# Nanobody design against a C-GCAxxG-C-C family (seleno)protein

Target, from an unclassified Butyrivibrio (possibly one domain of the protein): MKRESDGIYMNEMEKIARENHHNGNNCSVSLAMAFAEKLGVTHEEAKKIVPAPRSIDGKCGGYLSVVAMLEKLGIDKAGEYERMFLEKNGSLYCKELIASRAGTGRTCNDIVGEAAAMFDELIRNS

Starting nanobody, numbered sequentially along its chain: DVQLQASGGGSVQAGGSLRLSCVASQNINSFISMGWYRQVPGSQRERVALIMKRLILYAGSVEGRFTISRDNAKNSIYLQMNNLKPEDSAVYYCRAFNTDIYWGQGTQVTVSS

In silico complex, binder last:
């Protein structure tokens, strides 16, 4: 590879979050573990700050974990993240997200990776 | 609709202690976080203490002196404030977060030299 430039590589945080999810972690934990160092906590501490998937009104772990991580960092961008998530996915709710992607090839792993990329962008721009 | 009722403010001499209480109108296990913020006139509210599930965070200026706690049975969080200093004087607000933000009414803390 001759040059590392914008748009050639998948975001490193996305790669880590997707791998955590492939290794059997749920959506929330996969994101939390990926961002532990940026949160200033250990992996075990990161797992303690994120809500389990569906634990608040049946909402997706990819949504809930990012808003919890923004809360930990004190970054007032939960509303902006919600708009980004809705634009990308059309819903915050696990049941609707699962139904909407049936037969498309899109999986929860994709939501996890995209959530990682969106969150990384939000914290870089804070 | 979530309501938070903060209380326990008052006037004390430097070195004294106060305990703030915040009672929620719903089960506090449903929140991503709860915490205490404070504000002096002309400044933004600053975070003093936060509980997130099982992780507790403090502002550096209060660490070692303040302790946040929760009582699920009473739907309450508390802030034990020890060794109070004049710079701790502020209006203290309880805050809860579950993707929406909820604020309690402020309670005044005044620390005289």
């Amino acid at each position: 590879m001759k040059r590392e430039s914008d748009g050639i590589y998948m975001n490193e945080m996305e790669k880590i979050a997707r791998e955590n999810h492939h290794n059997g972690n749920n959506c929330s934990v996969s994101l939390a573990m990926a961002f532990a160092e940026k949160l200033g906590v250990t992996h075990e501490e990161a797992k303690k700050i994120v809500p389990a998937p569906r634990s608040i009104d049946g909402k997706c772990g990819g949504y809930l974990s990012v808003v919890a991580m923004l809360e930990k960092l004190g970054i007032d961008k939960a509303g902006e993240y919600e708009r980004m998530f809705l634009e990308k996915n059309g819903s915050l709710y696990c049941k609707e997200l699962i139904a909407s992607r049936a037969g498309t090839g899109r999986t929860c792993n994709d939501i996890v990776g995209e959530a990682a990329a969106m969150f990384d962008e939000l914290i870089r721009n804070s | 609709d979530v309501q938070l009722q903060a209380s326990g403010g008052g006037s004390v001499q430097a070195g004294g202690s106060l305990r703030l209480s915040c009672v929620a109108s719903q089960n506090i296990n449903s929140f991503i976080s709860m915490g205490w913020y404070r504000q002096v006139p002309g400044s933004q509210r600053e975070r003093v203490a936060l509980i997130m599930k099982r992780l507790i965070l403090y502002a550096g200026s209060v660490e070692g002196r303040f302790t946040i706690s929760r009582d699920n049975a009473k739907n309450s969080i508390y802030l034990q404030m020890n060794n109070l200093k004049p710079e701790d004087s502020a209006v203290y607000y309880c805050r809860a977060f579950n993707t929406d933000i909820y604020w309690g009414q402020g309670t005044q803390v005044t620390v005289s030299s």

Every structure and binding outcome here is computed, not measured.

## CDR3 and the neighbouring loops

Trial 1. Binder T99 hydrogen-bonds to target K59 and rests against Y63. What does T99->S do?

Result: It is predicted to be very harmful, leaving no reliable pose. Serine keeps the hydroxyl, so the lost methyl may matter in this setting.

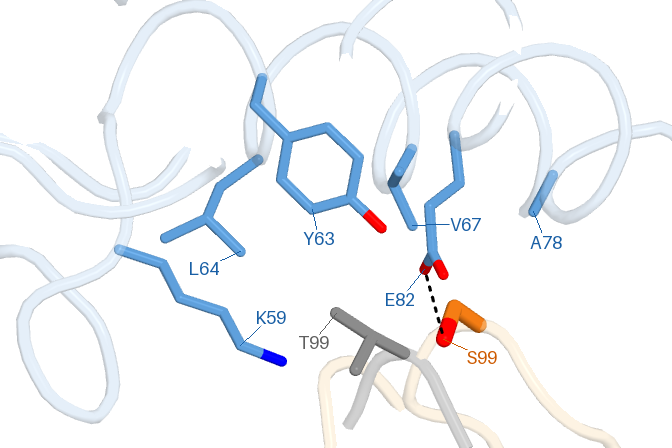
T99->S near target K59 and Y63, with the old side chain gray, the new one orange and target residues blue. Dashes in these pictures mark polar contacts in a single prediction; only those that persist from model to model count as bonds in the text.

Trial 2. Binder R54 lies against target K48, L57 against K72, and T99 against K59 and Y63. How does R54->A/L57->K/T99->A compare?

Result: The set is predicted to be harmless, and the starting design remains the template. A54 forms a backbone hydrogen bond with target K48, K57 puts like charge beside target K72, and A99 makes little contact. The T99 methyl is evidently not always needed.

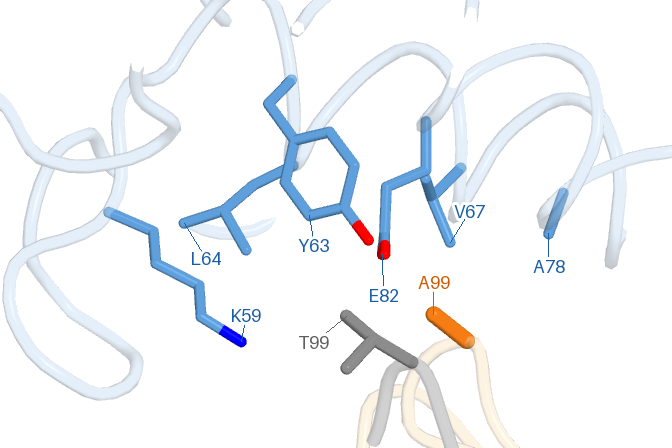
T99->A near target K59, Y63 and V67.

Trial 3. Binder I32 contacts target P51, I56 and A68, while S33 hydrogen-bonds to target E71. What follows from I32->V/S33->Y?

Result: The pair ranks far lower, with no dependable placement. Valine offers less nonpolar surface, and tyrosine may be too long to keep the hydrogen bond.

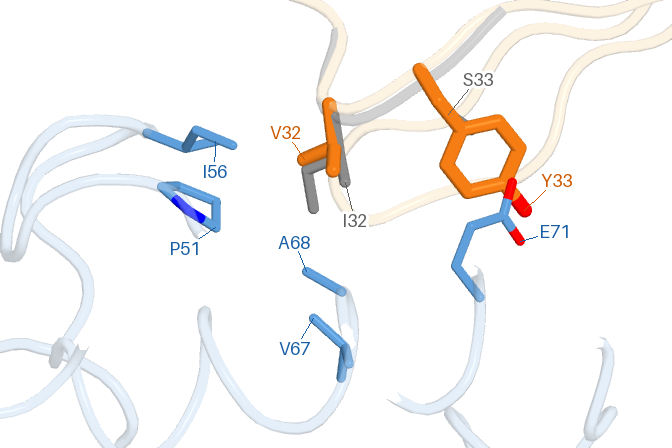
I32->V/S33->Y on the template's pose, near target P51, I56 and E71.

Trial 4. Binder F97 covers target V67 and E71, and T99 bonds to target K59. How does F97->I/T99->I fare?

Result: Predicted binding is much worse, and the pose is uncertain. A ring and a hydroxyl disappear together, and two branched side chains may fit poorly here.

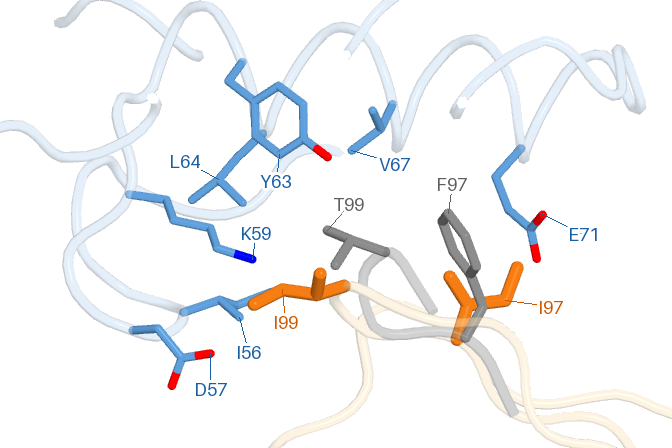
F97->I/T99->I on the template's pose, near target K59, V67 and E71.

## CDR2 and target K72

Trial 5. Binder M52 nestles among target I49, A68, E71 and K72. What happens with M52->F?

Result: The variant is far inferior by the score and has no convincing pose. A rigid ring probably cannot follow the space that flexible methionine occupies.

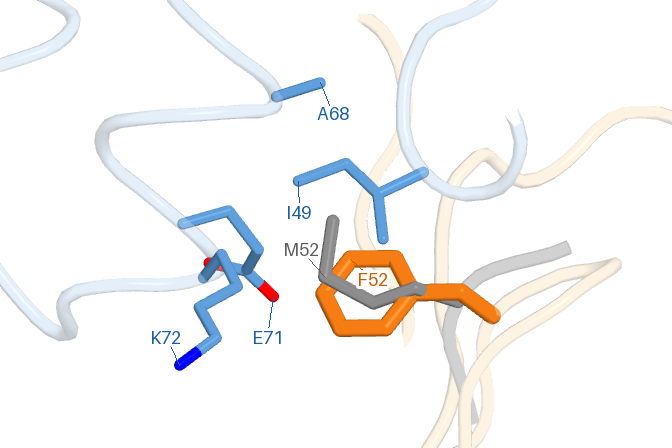
M52->F on the template's pose, among target I49, A68, E71 and K72.

Trial 6. Binder L57 meets target K72, F97 meets V67 and E71, and T99 meets K59 and Y63. What about L57->E/F97->A/T99->S?

Result: This design is predicted to bind better and becomes the template. E57 forms a salt bridge with target K72, A97 still touches E71, and S99 only grazes the target. The charge pair is a plausible cause, though not isolated. T99->S, damaging alone, is tolerated in this company.

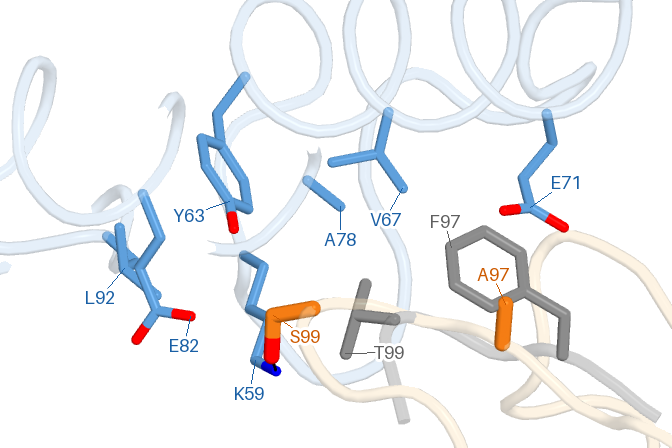
F97->A/T99->S near target Y63, V67 and E71.

## CDR1 and the tip of CDR3

Trial 7. Binder S30 brushes target I56 and D57, S33 bonds to E71, and L50 brushes E71 and K72. Where does S30->R/S33->R/L50->F rank?

Result: It ranks far lower, without a trustworthy pose. Arginine could in principle pair with target E71, but three larger side chains may crowd the interface.

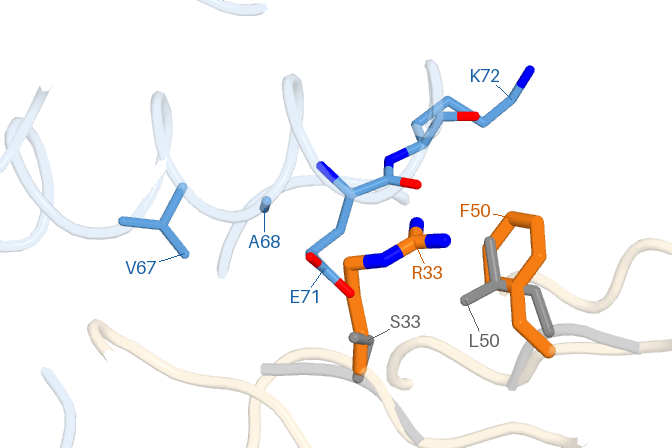
S33->R/L50->F on the template's pose, near target E71 and K72.

Trial 8. Binder R54 bonds to the backbone of target K47 and V50, S99 makes little contact, and D100 sits near the like-charged target E82. What does R54->S/S99->Y/D100->L do?

Result: The variant is predicted to bind more weakly. Y99 lies against target K59 and Y63, L100 finds no steady partner, and S54 bonds backbone to backbone with target K48. Losing arginine's hydrogen bonds may outweigh the relief of repulsion.

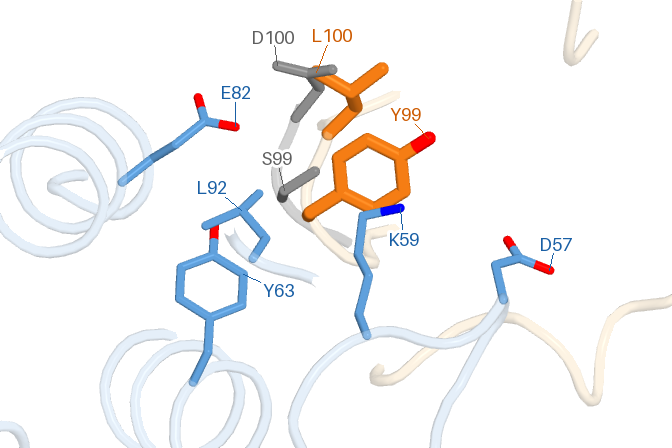
S99->Y/D100->L near target K59, Y63 and E82.

Trial 9. Binder I32 now touches target L64, V67 and A68. Does I32->L matter?

Result: The ranking is essentially unchanged, and the template stays. Leucine trades target L64 for P51, apparently an even exchange within a nonpolar patch.

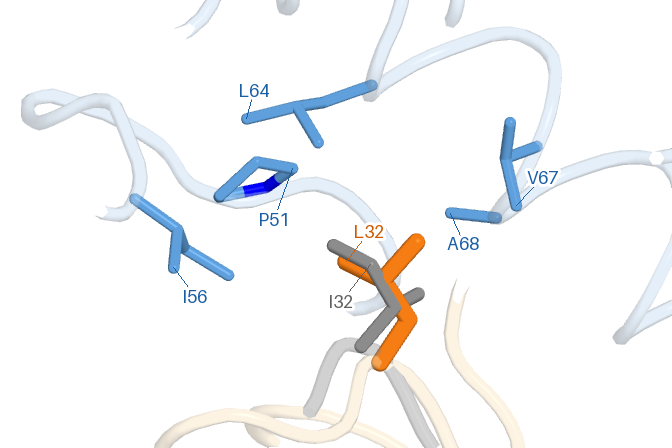
I32->L near target P51, L64, V67 and A68.

Trial 10. Binder I32 has those same partners, and S99 skims target K59, Y63, A78 and E82. How does I32->L/S99->R fare?

Result: The pair is predicted to be helpful and becomes the template. R99 forms a salt bridge with target E82, although binder R47 loses its bonds to the target backbone. Since I32->L alone was neutral, the arginine probably supplies the gain.

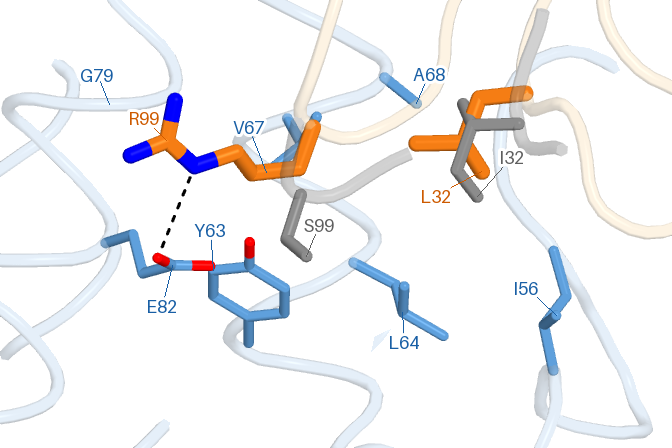
I32->L/S99->R near target V67, A68 and E82.

## Around target I49 and E71

Trial 11. Binder K53 touches target I49, L55 touches E45, K48 and I49, and R95 forms a salt bridge with E71. What follows from K53->V/L55->K/R95->H?

Result: The design ranks far lower and has no reliable pose. Histidine is short and mostly uncharged, a poor substitute in a salt bridge, while K55 would bring positive charge toward target K48.

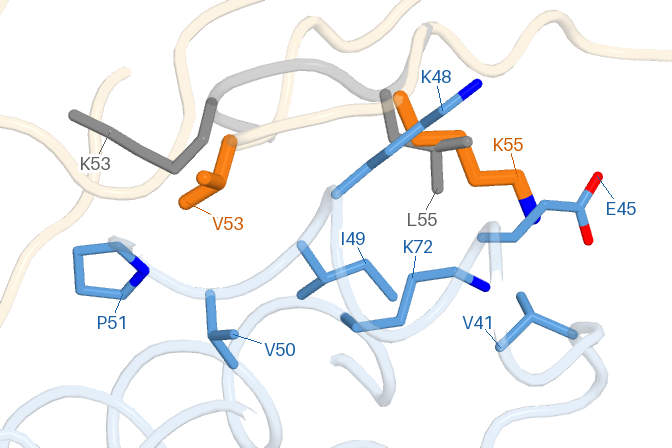
K53->V/L55->K on the template's pose, near target E45, K48 and I49.

Trial 12. Binder S33 rests on target E71 and hydrogen-bonds to it. What does S33->T change?

Result: It is predicted to bind more tightly and is carried into the template. T33 keeps the hydrogen bond, and binder R47 again reaches the backbone of target E71 and K72. The added methyl may steady the hydroxyl's orientation.

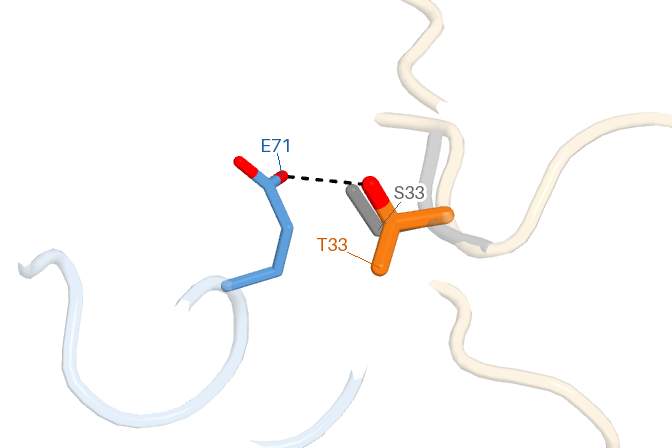
S33->T beside target E71.

Trial 13. Binder L32 contacts target P51, V67 and A68, M52 contacts I49 and K72, and R54 bonds to the K47 and K48 backbone. How does L32->I/M52->L/R54->Y compare?

Result: Predicted binding is much worse. L52 keeps methionine's partners, but I32 loses target P51 and Y54 loses the bond to target K47. Isoleucine served about as well as leucine earlier, so suspicion falls more on the CDR2 replacements.

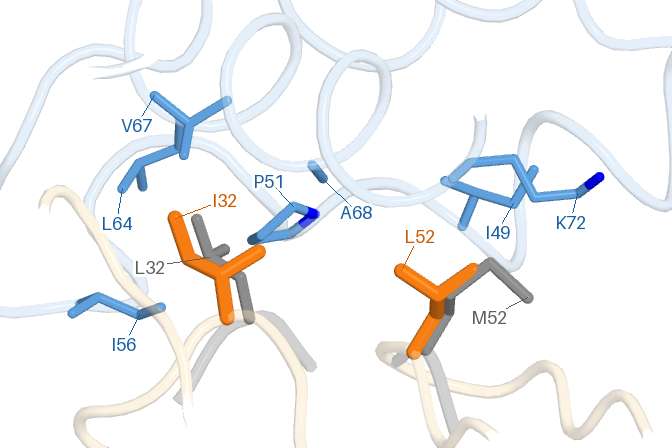
L32->I/M52->L near target I49, P51, A68 and K72.

Trial 14. Binder L55 lies across target E45, K48 and I49, and R95 pairs with E71. What about L55->K/R95->N?

Result: The pair is predicted to be very harmful, with no credible placement. Neutral asparagine cannot make the salt bridge, and lysine changes a nonpolar contact into a charged one. Either could be responsible.

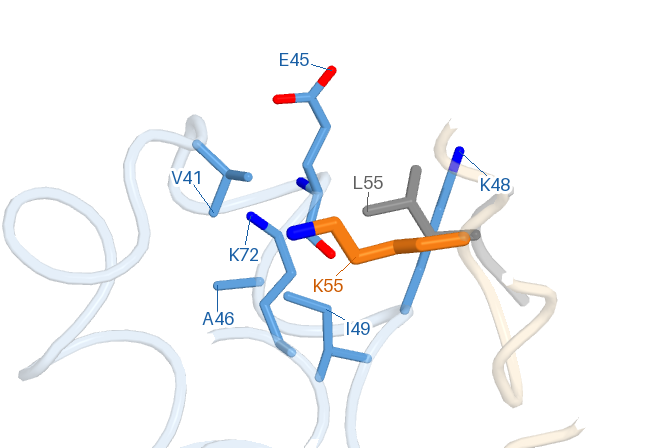
L55->K on the template's pose, near target E45, K48 and I49.

## CDR2 along target K47 to P51

Trial 15. Binder R54 lies on target K48 and bonds to the backbone of K47 and K48. What does R54->M do?

Result: It ranks far lower. M54 keeps the contacts with target K48, but the K47 bond goes, and binder K53 loses target I49. Methionine offers length without side-chain hydrogen-bond donors, which seem important in this template, although alanine was tolerated alongside other replacements in trial 2.

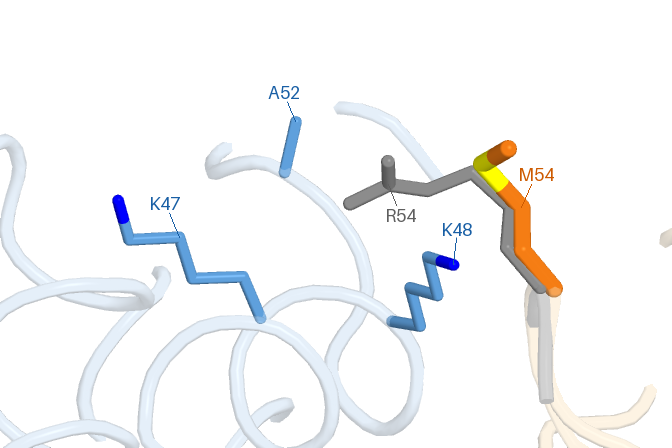
R54->M near target K47, K48 and A52.

Trial 16. Binder L32 touches target P51, V67 and A68, and K53 runs along target I49, V50 and P51. How does L32->Y/K53->M fare?

Result: The variant is far inferior by the score. Y32 exchanges target P51 and A68 for I56 and L64, while M53 adds I56. Binder A97 and R99 lose contacts, suggesting that the bulky ring disturbs how CDR3 sits.

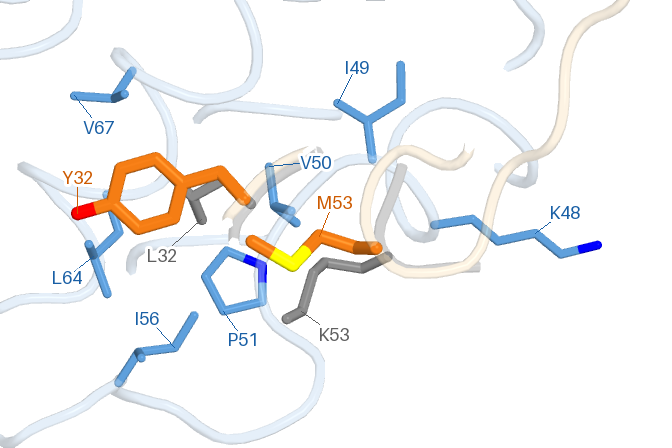
L32->Y/K53->M near target I49, P51, I56 and L64.

Trial 17. Binder L55 covers target E45, K48 and I49, R95 pairs with E71, and I101 grazes E71 and D76. What happens with L55->Q/R95->K/I101->L?

Result: Predicted binding is far weaker, and the pose is unresolved. Keeping a positive charge at 95 does not rescue this set. Arginine's reach or leucine's nonpolar surface may be needed, but R95 and L55 have only been replaced together.

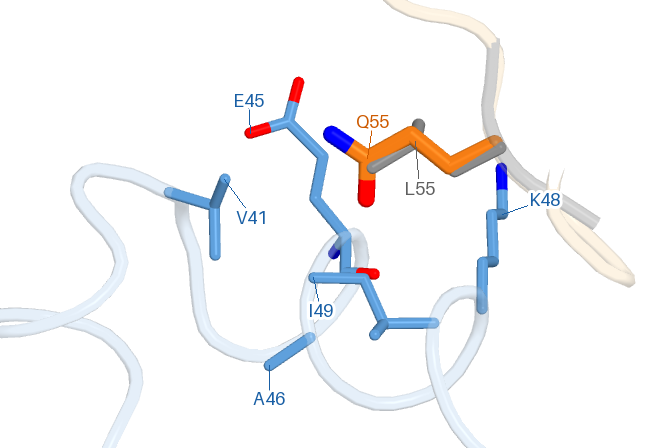
L55->Q on the template's pose, near target E45, K48 and I49.

Trial 18. Binder R54 bonds to the backbone of target K47 and K48, and E57 pairs with target K72. Where does R54->W/E57->D rank?

Result: It ranks lower, and the pose shifts. Binder D57 keeps the salt bridge, while W54 moves onto target V50, P51, I56, L64 and A68. Binder L32 loses P51 and A68, and T33 loses its bond to target E71. Tryptophan appears to compete for the patch that CDR1 occupied.

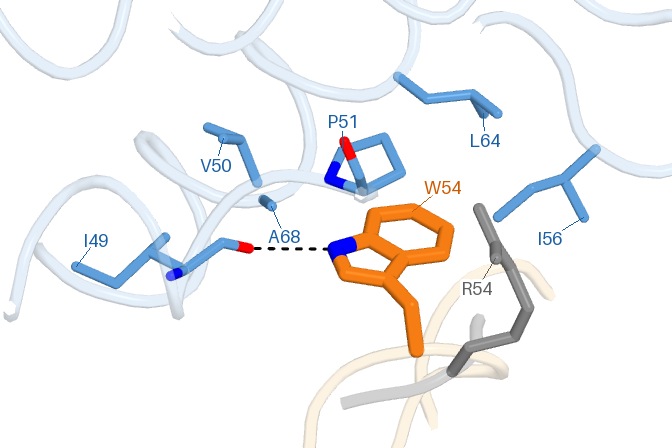
R54->W, with the template laid onto the new pose, near target P51, I56, L64 and A68.

Trial 19. Binder S30 brushes target I56, T33 bonds to E71, and L50 lightly touches E71 and K72. What does S30->T/T33->L/L50->K do?

Result: The set is predicted to be very harmful and yields no dependable pose. L33 lacks the hydroxyl that bonds to target E71, and K50 could repel target K72.

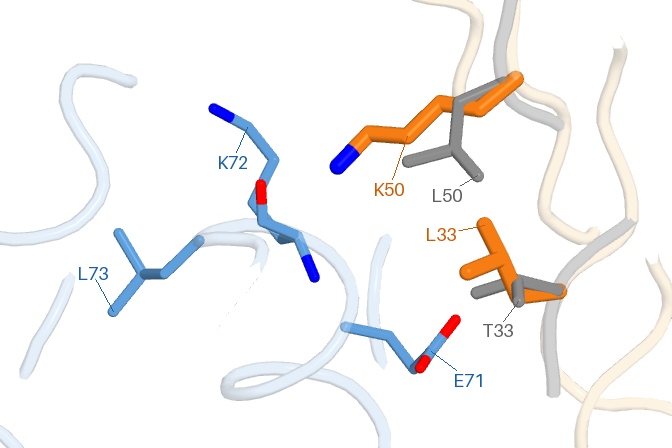
T33->L/L50->K on the template's pose, near target E71, K72 and L73.

## What the target wants

The best design comes from trial 12 and carries I32->L/S33->T/L57->E/F97->A/T99->R. It ranks far higher than the start, with a confidently predicted interface.

Final sequence: DVQLQASGGGSVQAGGSLRLSCVASQNINSFLTMGWYRQVPGSQRERVALIMKRLIEYAGSVEGRFTISRDNAKNSIYLQMNNLKPEDSAVYYCRAANRDIYWGQGTQVTVSS

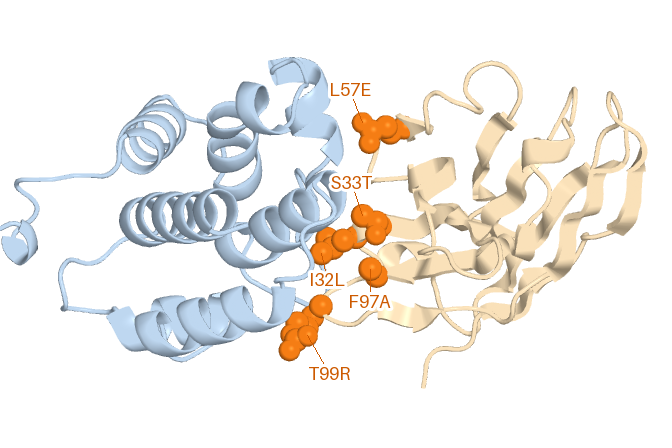
The final complex, with the target pale blue, the binder pale orange and side chains that differ from the start as orange spheres.

The predictions favor a binder centred on target E71, with a small hydroxyl side chain at 33, preferably threonine, and arginine at 95. On either side they favor complementary charges: binder E57 for target K72, and binder R99 for target E82. Binder R47, in the framework, adds hydrogen bonds to the target backbone.

The nonpolar patch around target P51, V67 and A68 suits leucine or isoleucine at binder 32, and alanine suffices at 97. In CDR2, the predictions favor keeping M52, K53 and L55 against target I49, with R54 bonding to the target backbone.

They disfavor a ring at 52, methionine at 54, and the tested combinations that put rings at 32 or 54, large side chains at 33, or other residues at 55 and 95. Most of these warnings rest on grouped replacements, and position 99 shows how much one residue's effect can depend on the rest of the binder.